Scientist: The target is a HEPN domain-containing protein from Pyrobaculum: MLDGAASELLKKVSEACRDEAFYRAHRDICIAARLALLNVKGGGVKLRPSLLRLESLSDKKAASYVLREIRREVGPVTDGESLKRAAAALVYRRLAERL

The starting nanobody, numbered sequentially like the target, is: QVQLVESGGGPVEAGGSLRLSCAASGRTSSITIMAWFRQAPGKEREFLSVLFLKHNLSSIADSVKGRFTMSRDPAKITVYLQMNGLKPEDTAVYYCAAIRSNNVNDIYGPEEYDDWGQGTQVTVSS

All structures and binding outcomes here are computer predictions, not measurements.

Take L57N+R100F+N103S. The binder's CDR2 Leu57 rests on target Leu95; in CDR3, Arg100 has no stable contact and Asn103 grazes target Arg93. Does this hurt or help?

Colleague: It hurts predicted binding badly, and no reliable complex emerges. Polar asparagine may suit Leu95 poorly, though the swaps can't be separated.

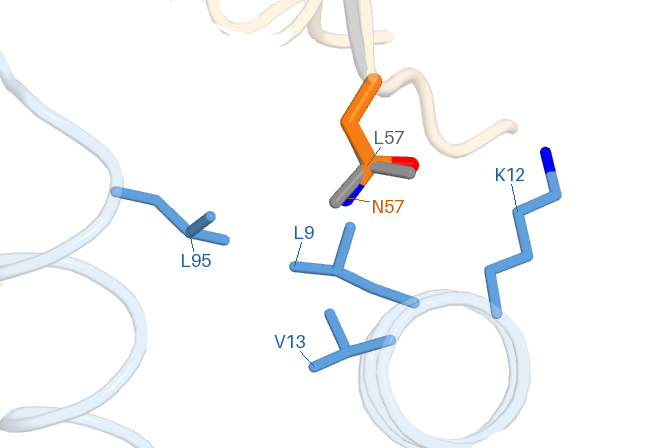
L57N overlaid on the earlier pose near Leu9, Lys12 and Leu95, with the old side chain gray, the new orange and target residues blue. Each close-up shows one of several predicted models, with close polar atoms joined by dashes; the description keeps to bonds found in a majority of the models.

Scientist: Does S59N+R100F at least match the incumbent, our starting design? CDR2 Ser59 hydrogen-bonds to the target's Glu8 and Ala5 backbone, and touches Leu9.

Colleague: No, it is predicted to fall far short, with no dependable pose. Asparagine may be too long for serine's niche, but R100F is also suspect.

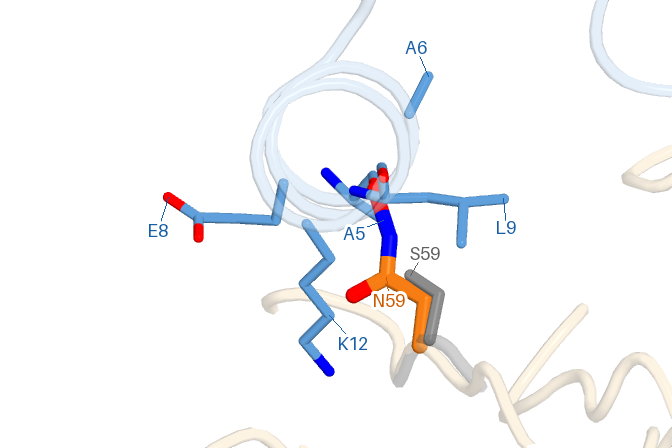
S59N beside target Ala5, Glu8 and Leu9.

Scientist: Is L57E+S101A+N103Y worth pursuing? Alongside positions 57 and 103, it changes CDR3 Ser101, which brushes target Ala96.

Colleague: No, modelled binding is much worse and the placement uncertain. Both polar replacements for Leu57 fare badly, hinting that target Leu95 prefers a hydrophobic neighbour.

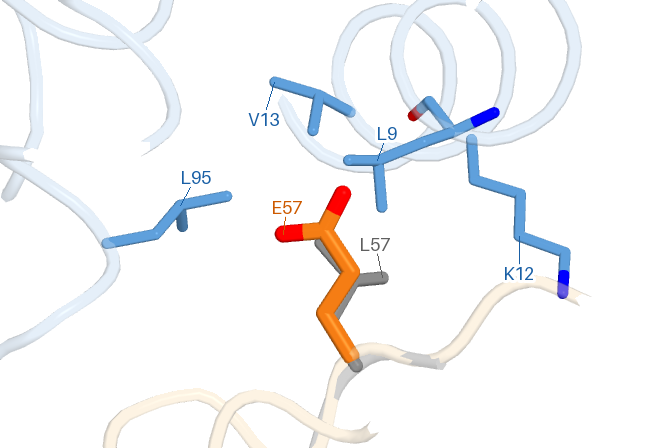
L57E overlaid on the earlier pose near target Leu9, Lys12 and Leu95.

Scientist: Which way does binding move with F52L+S58N+R100S? In CDR2, Phe52 lies against target Leu9, Tyr92, Leu95 and Ala96, while Ser58's backbone hydrogen-bonds to target Lys12.

Colleague: Sharply downward in the prediction, leaving no trustworthy pose. Leucine may underfill the patch that the ring covers.

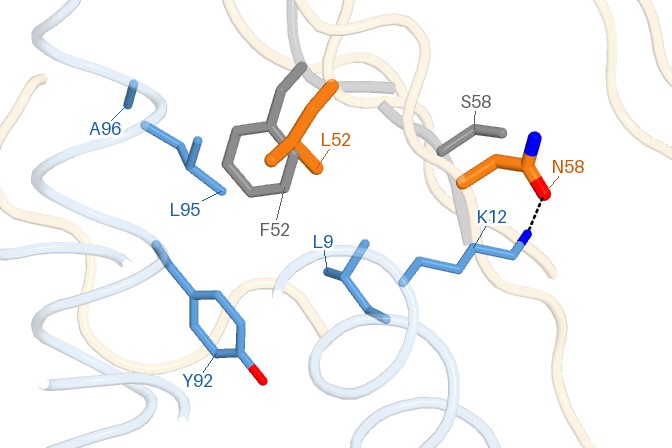
F52L and S58N with target Leu9, Lys12, Tyr92 and Leu95.

Scientist: Gain, loss or no change from S29D+F52Y+N105W? Besides Phe52, this alters CDR1 Ser29, skimming target Arg98, and CDR3 Asn105, hydrogen-bonded to target Arg93.

Colleague: A large predicted loss, without a settled complex. Tyrosine could push a hydroxyl into a hydrophobic patch, and bulky tryptophan may forfeit the Arg93 bond.

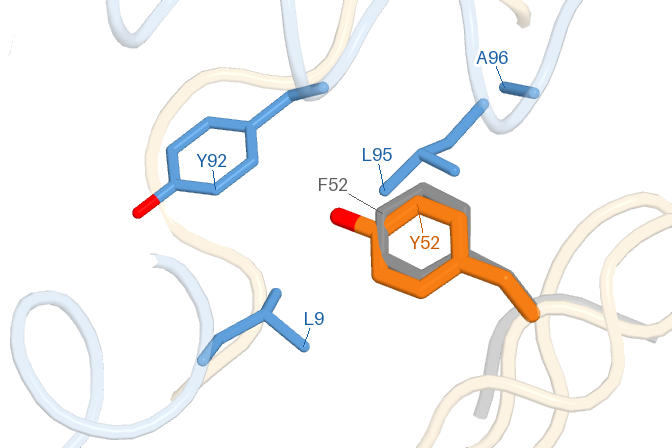
F52Y among target Leu9, Tyr92, Leu95 and Ala96.

Scientist: Does S29D+R100Y+V104K do anything? CDR3 Val104 sits against target Tyr92 and Arg93.

Colleague: Yes, it greatly weakens computed binding, and the pose is unresolved. Lysine might be repelled by Arg93, although the other swaps could contribute.

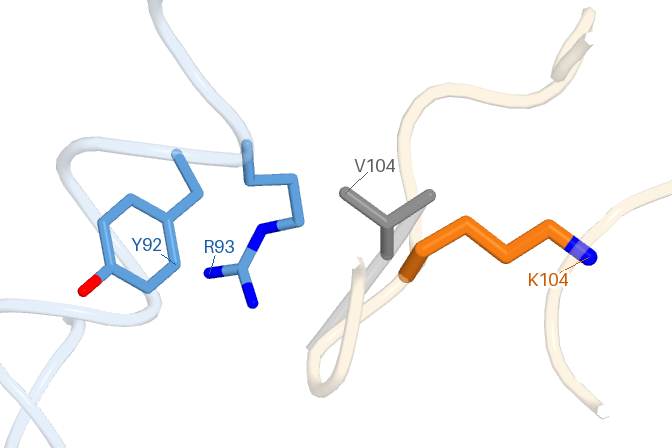
V104K next to target Tyr92 and Arg93.

Scientist: Does S58D+N105L help or hurt? These binder positions hydrogen-bond to target Lys12 and Arg93, respectively.

Colleague: It is predicted to hurt severely, giving no credible arrangement. Leucine's side chain cannot hydrogen-bond, which may outweigh any attraction between aspartate and Lys12.

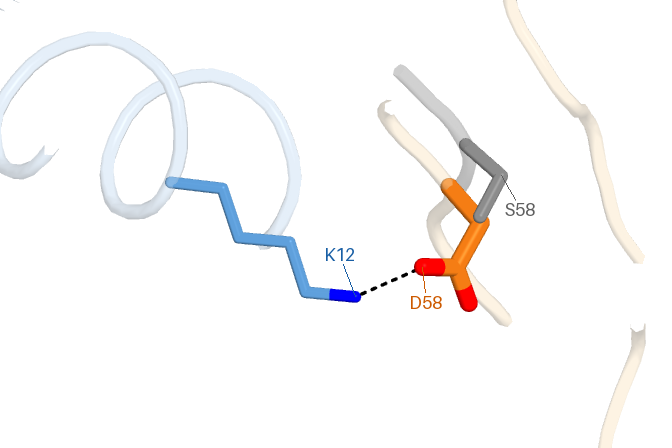
S58D near target Lys12.

Scientist: Does T32I+L53P reach the incumbent's level? CDR1 Thr32 touches target Ala96 and Arg98, and CDR2 Leu53 just reaches target Leu99.

Colleague: No, it lands far below in the prediction, with no firm pose. Isoleucine may crowd the target's helix end, or proline may distort CDR2.

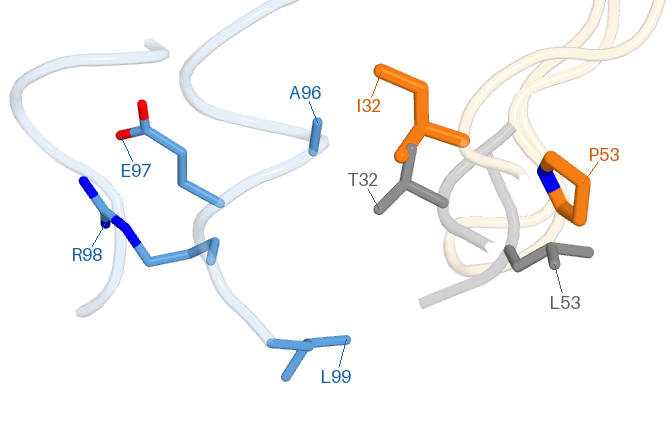
T32I and L53P beside target Ala96, Arg98 and Leu99.

Scientist: Is F52Y+K54R worth following up? It pairs the Phe52 swap with one at CDR2 Lys54, which lies along target Glu97, Arg98 and Leu99.

Colleague: No, expected binding is far poorer and the docking unreliable. Arginine keeps the charge, so I suspect the tyrosine, now in a second unsuccessful design.

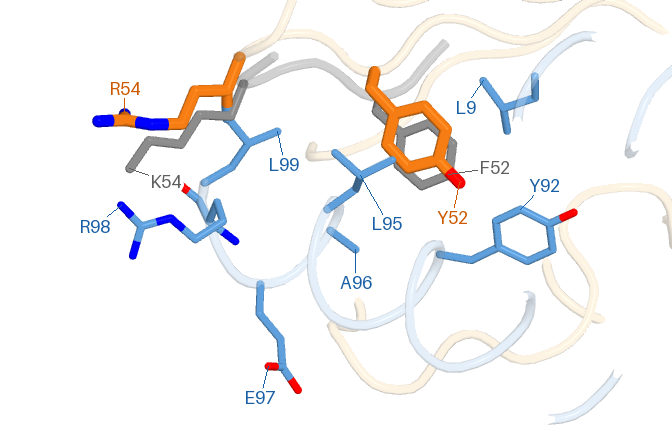
F52Y and K54R with target Leu9, Tyr92 and Leu95 through Leu99.

Scientist: Where does I33N+F52L+I107Y take binding? Flanking Phe52's patch, CDR1 Ile33 contacts target Ala96 and CDR3 Ile107 contacts target Tyr92.

Colleague: Steeply down, the model predicts, with no convincing complex. Changing three hydrophobic side chains probably disrupts their joint fit.

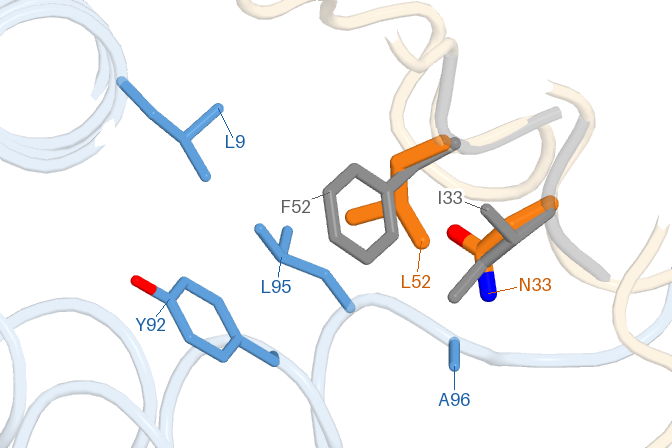
F52L and I33N overlaid on the earlier pose near target Leu9, Tyr92 and Ala96.

Scientist: Is N102M+V104M a gain, a loss or neither? In CDR3, Asn102 meets target Ala96, and Val104 meets Tyr92 and Arg93.

Colleague: A heavy computed loss, with the placement in doubt. Long, flexible methionines may fit poorly where shorter residues sit close to the helix.

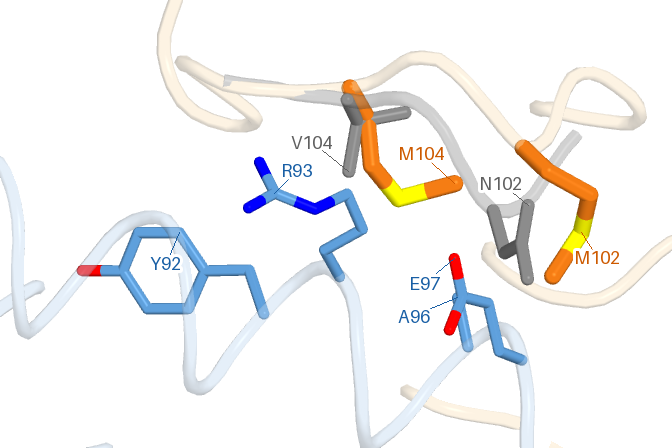
V104M and N102M by target Tyr92, Arg93, Ala96 and Glu97.

Scientist: Does T32S+K54R+Y108S change anything? Thr32 and Lys54 touch the target's C-terminal end. CDR3 Tyr108 contacts target Ala5, Ala6 and Tyr92, and hydrogen-bonds to Ala6's backbone.

Colleague: Yes, it strengthens predicted binding greatly and becomes the incumbent. Ser32 keeps only the Ala96 contact, Arg54 hydrogen-bonds to target Glu97's backbone, and Ser108 bonds to target Asp3. The binder's Ser59 also gains contact with Ala5, and its Asn102 with Glu97. Smaller side chains may let the loops settle better, but no swap earns the credit alone. K54R's presence here further implicates F52Y in their earlier pairing.

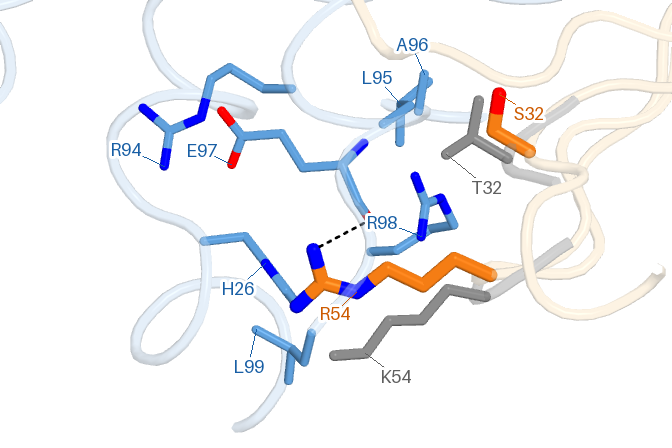
K54R and T32S beside target Ala96, Glu97, Arg98 and Leu99.

Scientist: On this new incumbent, does N102W+N105Y hurt or help? Asn102 touches target Ala96 and Glu97, and Asn105 bonds to Arg93.

Colleague: It hurts predicted binding. Trp102 retains only Glu97, while Tyr105 trades the hydrogen bond for contact with target Ala89. The rings apparently fail to make up for what the asparagines supply.

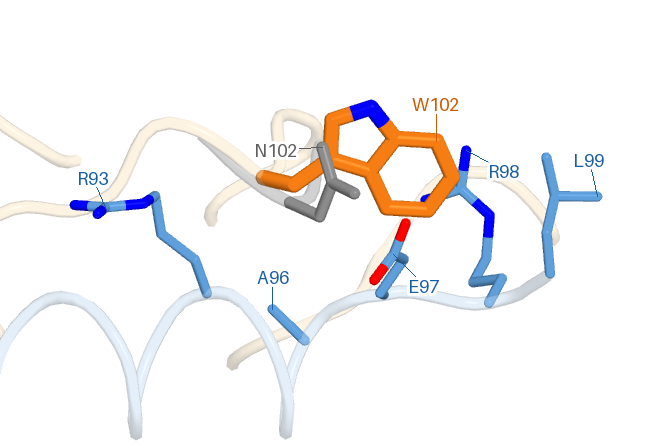
N102W near target Arg93, Ala96 and Glu97.

Scientist: Can I31Q+F52L+R54N equal the incumbent? CDR1 Ile31 grazes target Arg98, Phe52 now covers Leu9, Tyr92 and Leu95, and Arg54 bonds to Glu97's backbone.

Colleague: No, it is predicted to miss by far, lacking a reliable pose. Every design replacing Phe52 does likewise, suggesting that the ring's fit matters.

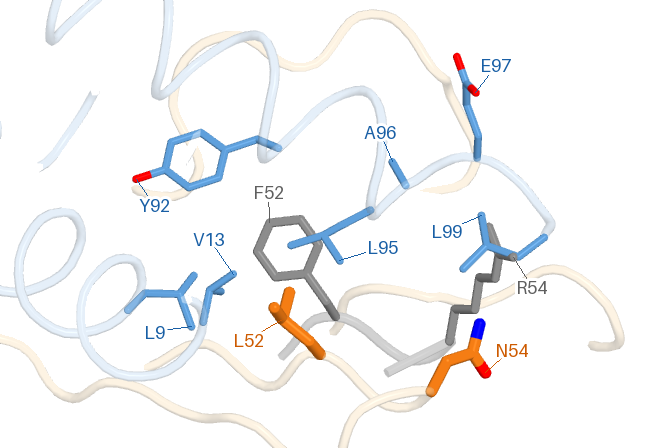
F52L and R54N with target Leu9, Tyr92, Leu95 and Glu97.

Scientist: Is R54N+D106W worth pursuing? Arg54 has that backbone bond, and CDR3 Asp106 hardly reaches target Tyr92.

Colleague: Not for binding, which is predicted to be about unchanged, so the incumbent stays. Asn54 bonds to the backbones of target Ala96 and Glu97, Trp106 remains peripheral, and the binder's Val104 gains a backbone bond to Arg93. Position 54 seems to accept different hydrogen-bond donors, which points to F52L or I31Q in the previous design.

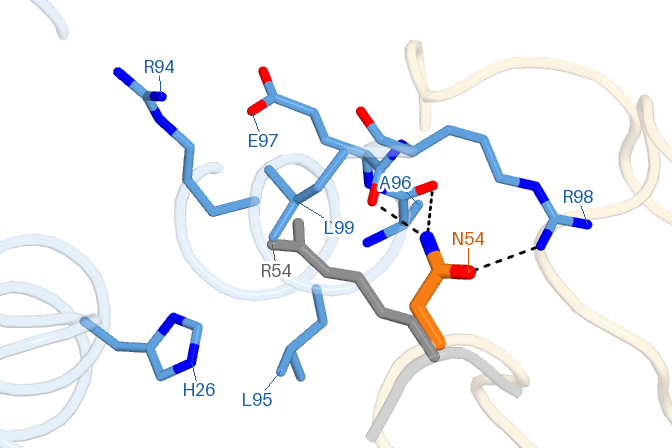
R54N beside target Ala96, Glu97 and Leu99.

Scientist: Which direction does binding go with H55S+D106T? CDR2 His55 leans on target His26 and Leu95, while Asp106 skims Tyr92.

Colleague: Upward in the prediction, making this the incumbent. Ser55 nestles against target Leu99 and forms a backbone-to-backbone hydrogen bond with it, while Thr106 stays marginal. The binder's Leu57 gains contact with Lys12 and Ile107 with Ala5, and Val104 trades packing against Arg93 for a backbone bond. Binder Ile33 loses Ala96, and Arg54 loses its Glu97 bond. The smaller serine may let CDR2 approach the target's tail, though D106T could contribute.

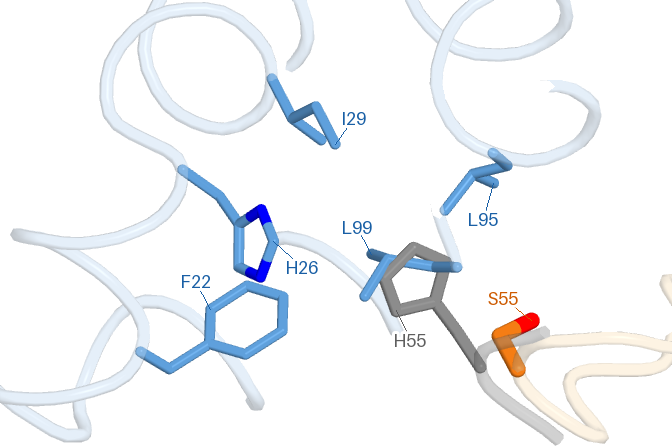
H55S with target His26, Leu95 and Leu99.

Scientist: Which design is best overall?

Colleague: That one, carrying T32S+K54R+H55S+D106T+Y108S. It has a confidently modelled interface and far better predicted binding than the start: QVQLVESGGGPVEAGGSLRLSCAASGRTSSISIMAWFRQAPGKEREFLSVLFLRSNLSSIADSVKGRFTMSRDPAKITVYLQMNGLKPEDTAVYYCAAIRSNNVNTISGPEEYDDWGQGTQVTVSS

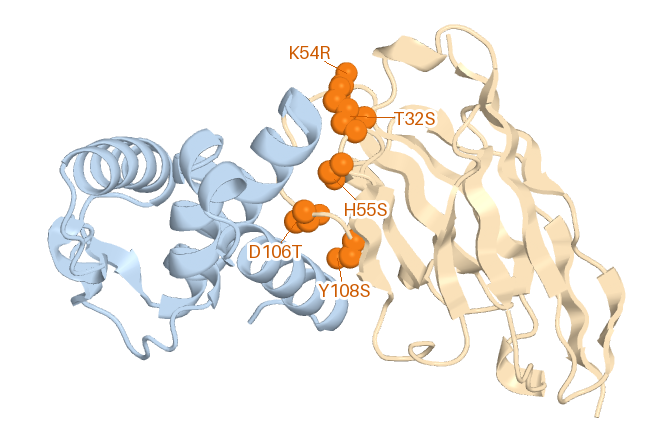
The final complex, with the target pale blue, the binder pale orange and the changed side chains as orange spheres.

Scientist: What does this target want from a binder?

Colleague: The predictions favor a hydrophobic centre: binder Phe52 against the target's helical Leu9, Tyr92 and Leu95, supported by Leu57, Val104 and Ile107. Around it they favor polar partners. Binder Ser59, the backbone of framework Ile60 and a salt bridge from Lys65 hold target Glu8, while Ser58's backbone meets Lys12 and Asn105 meets Arg93.

At the edges, they favor small serines at binder positions 32, 55 and 108, facing target Ala96, Leu99 and Asp3, and a hydrogen-bond donor at 54 for the backbone at the helix end. They disfavor replacing Phe52, putting polar residues at 57, or enlarging 102, 104 and 105. Because the swaps always come in groups, these preferences remain inferences.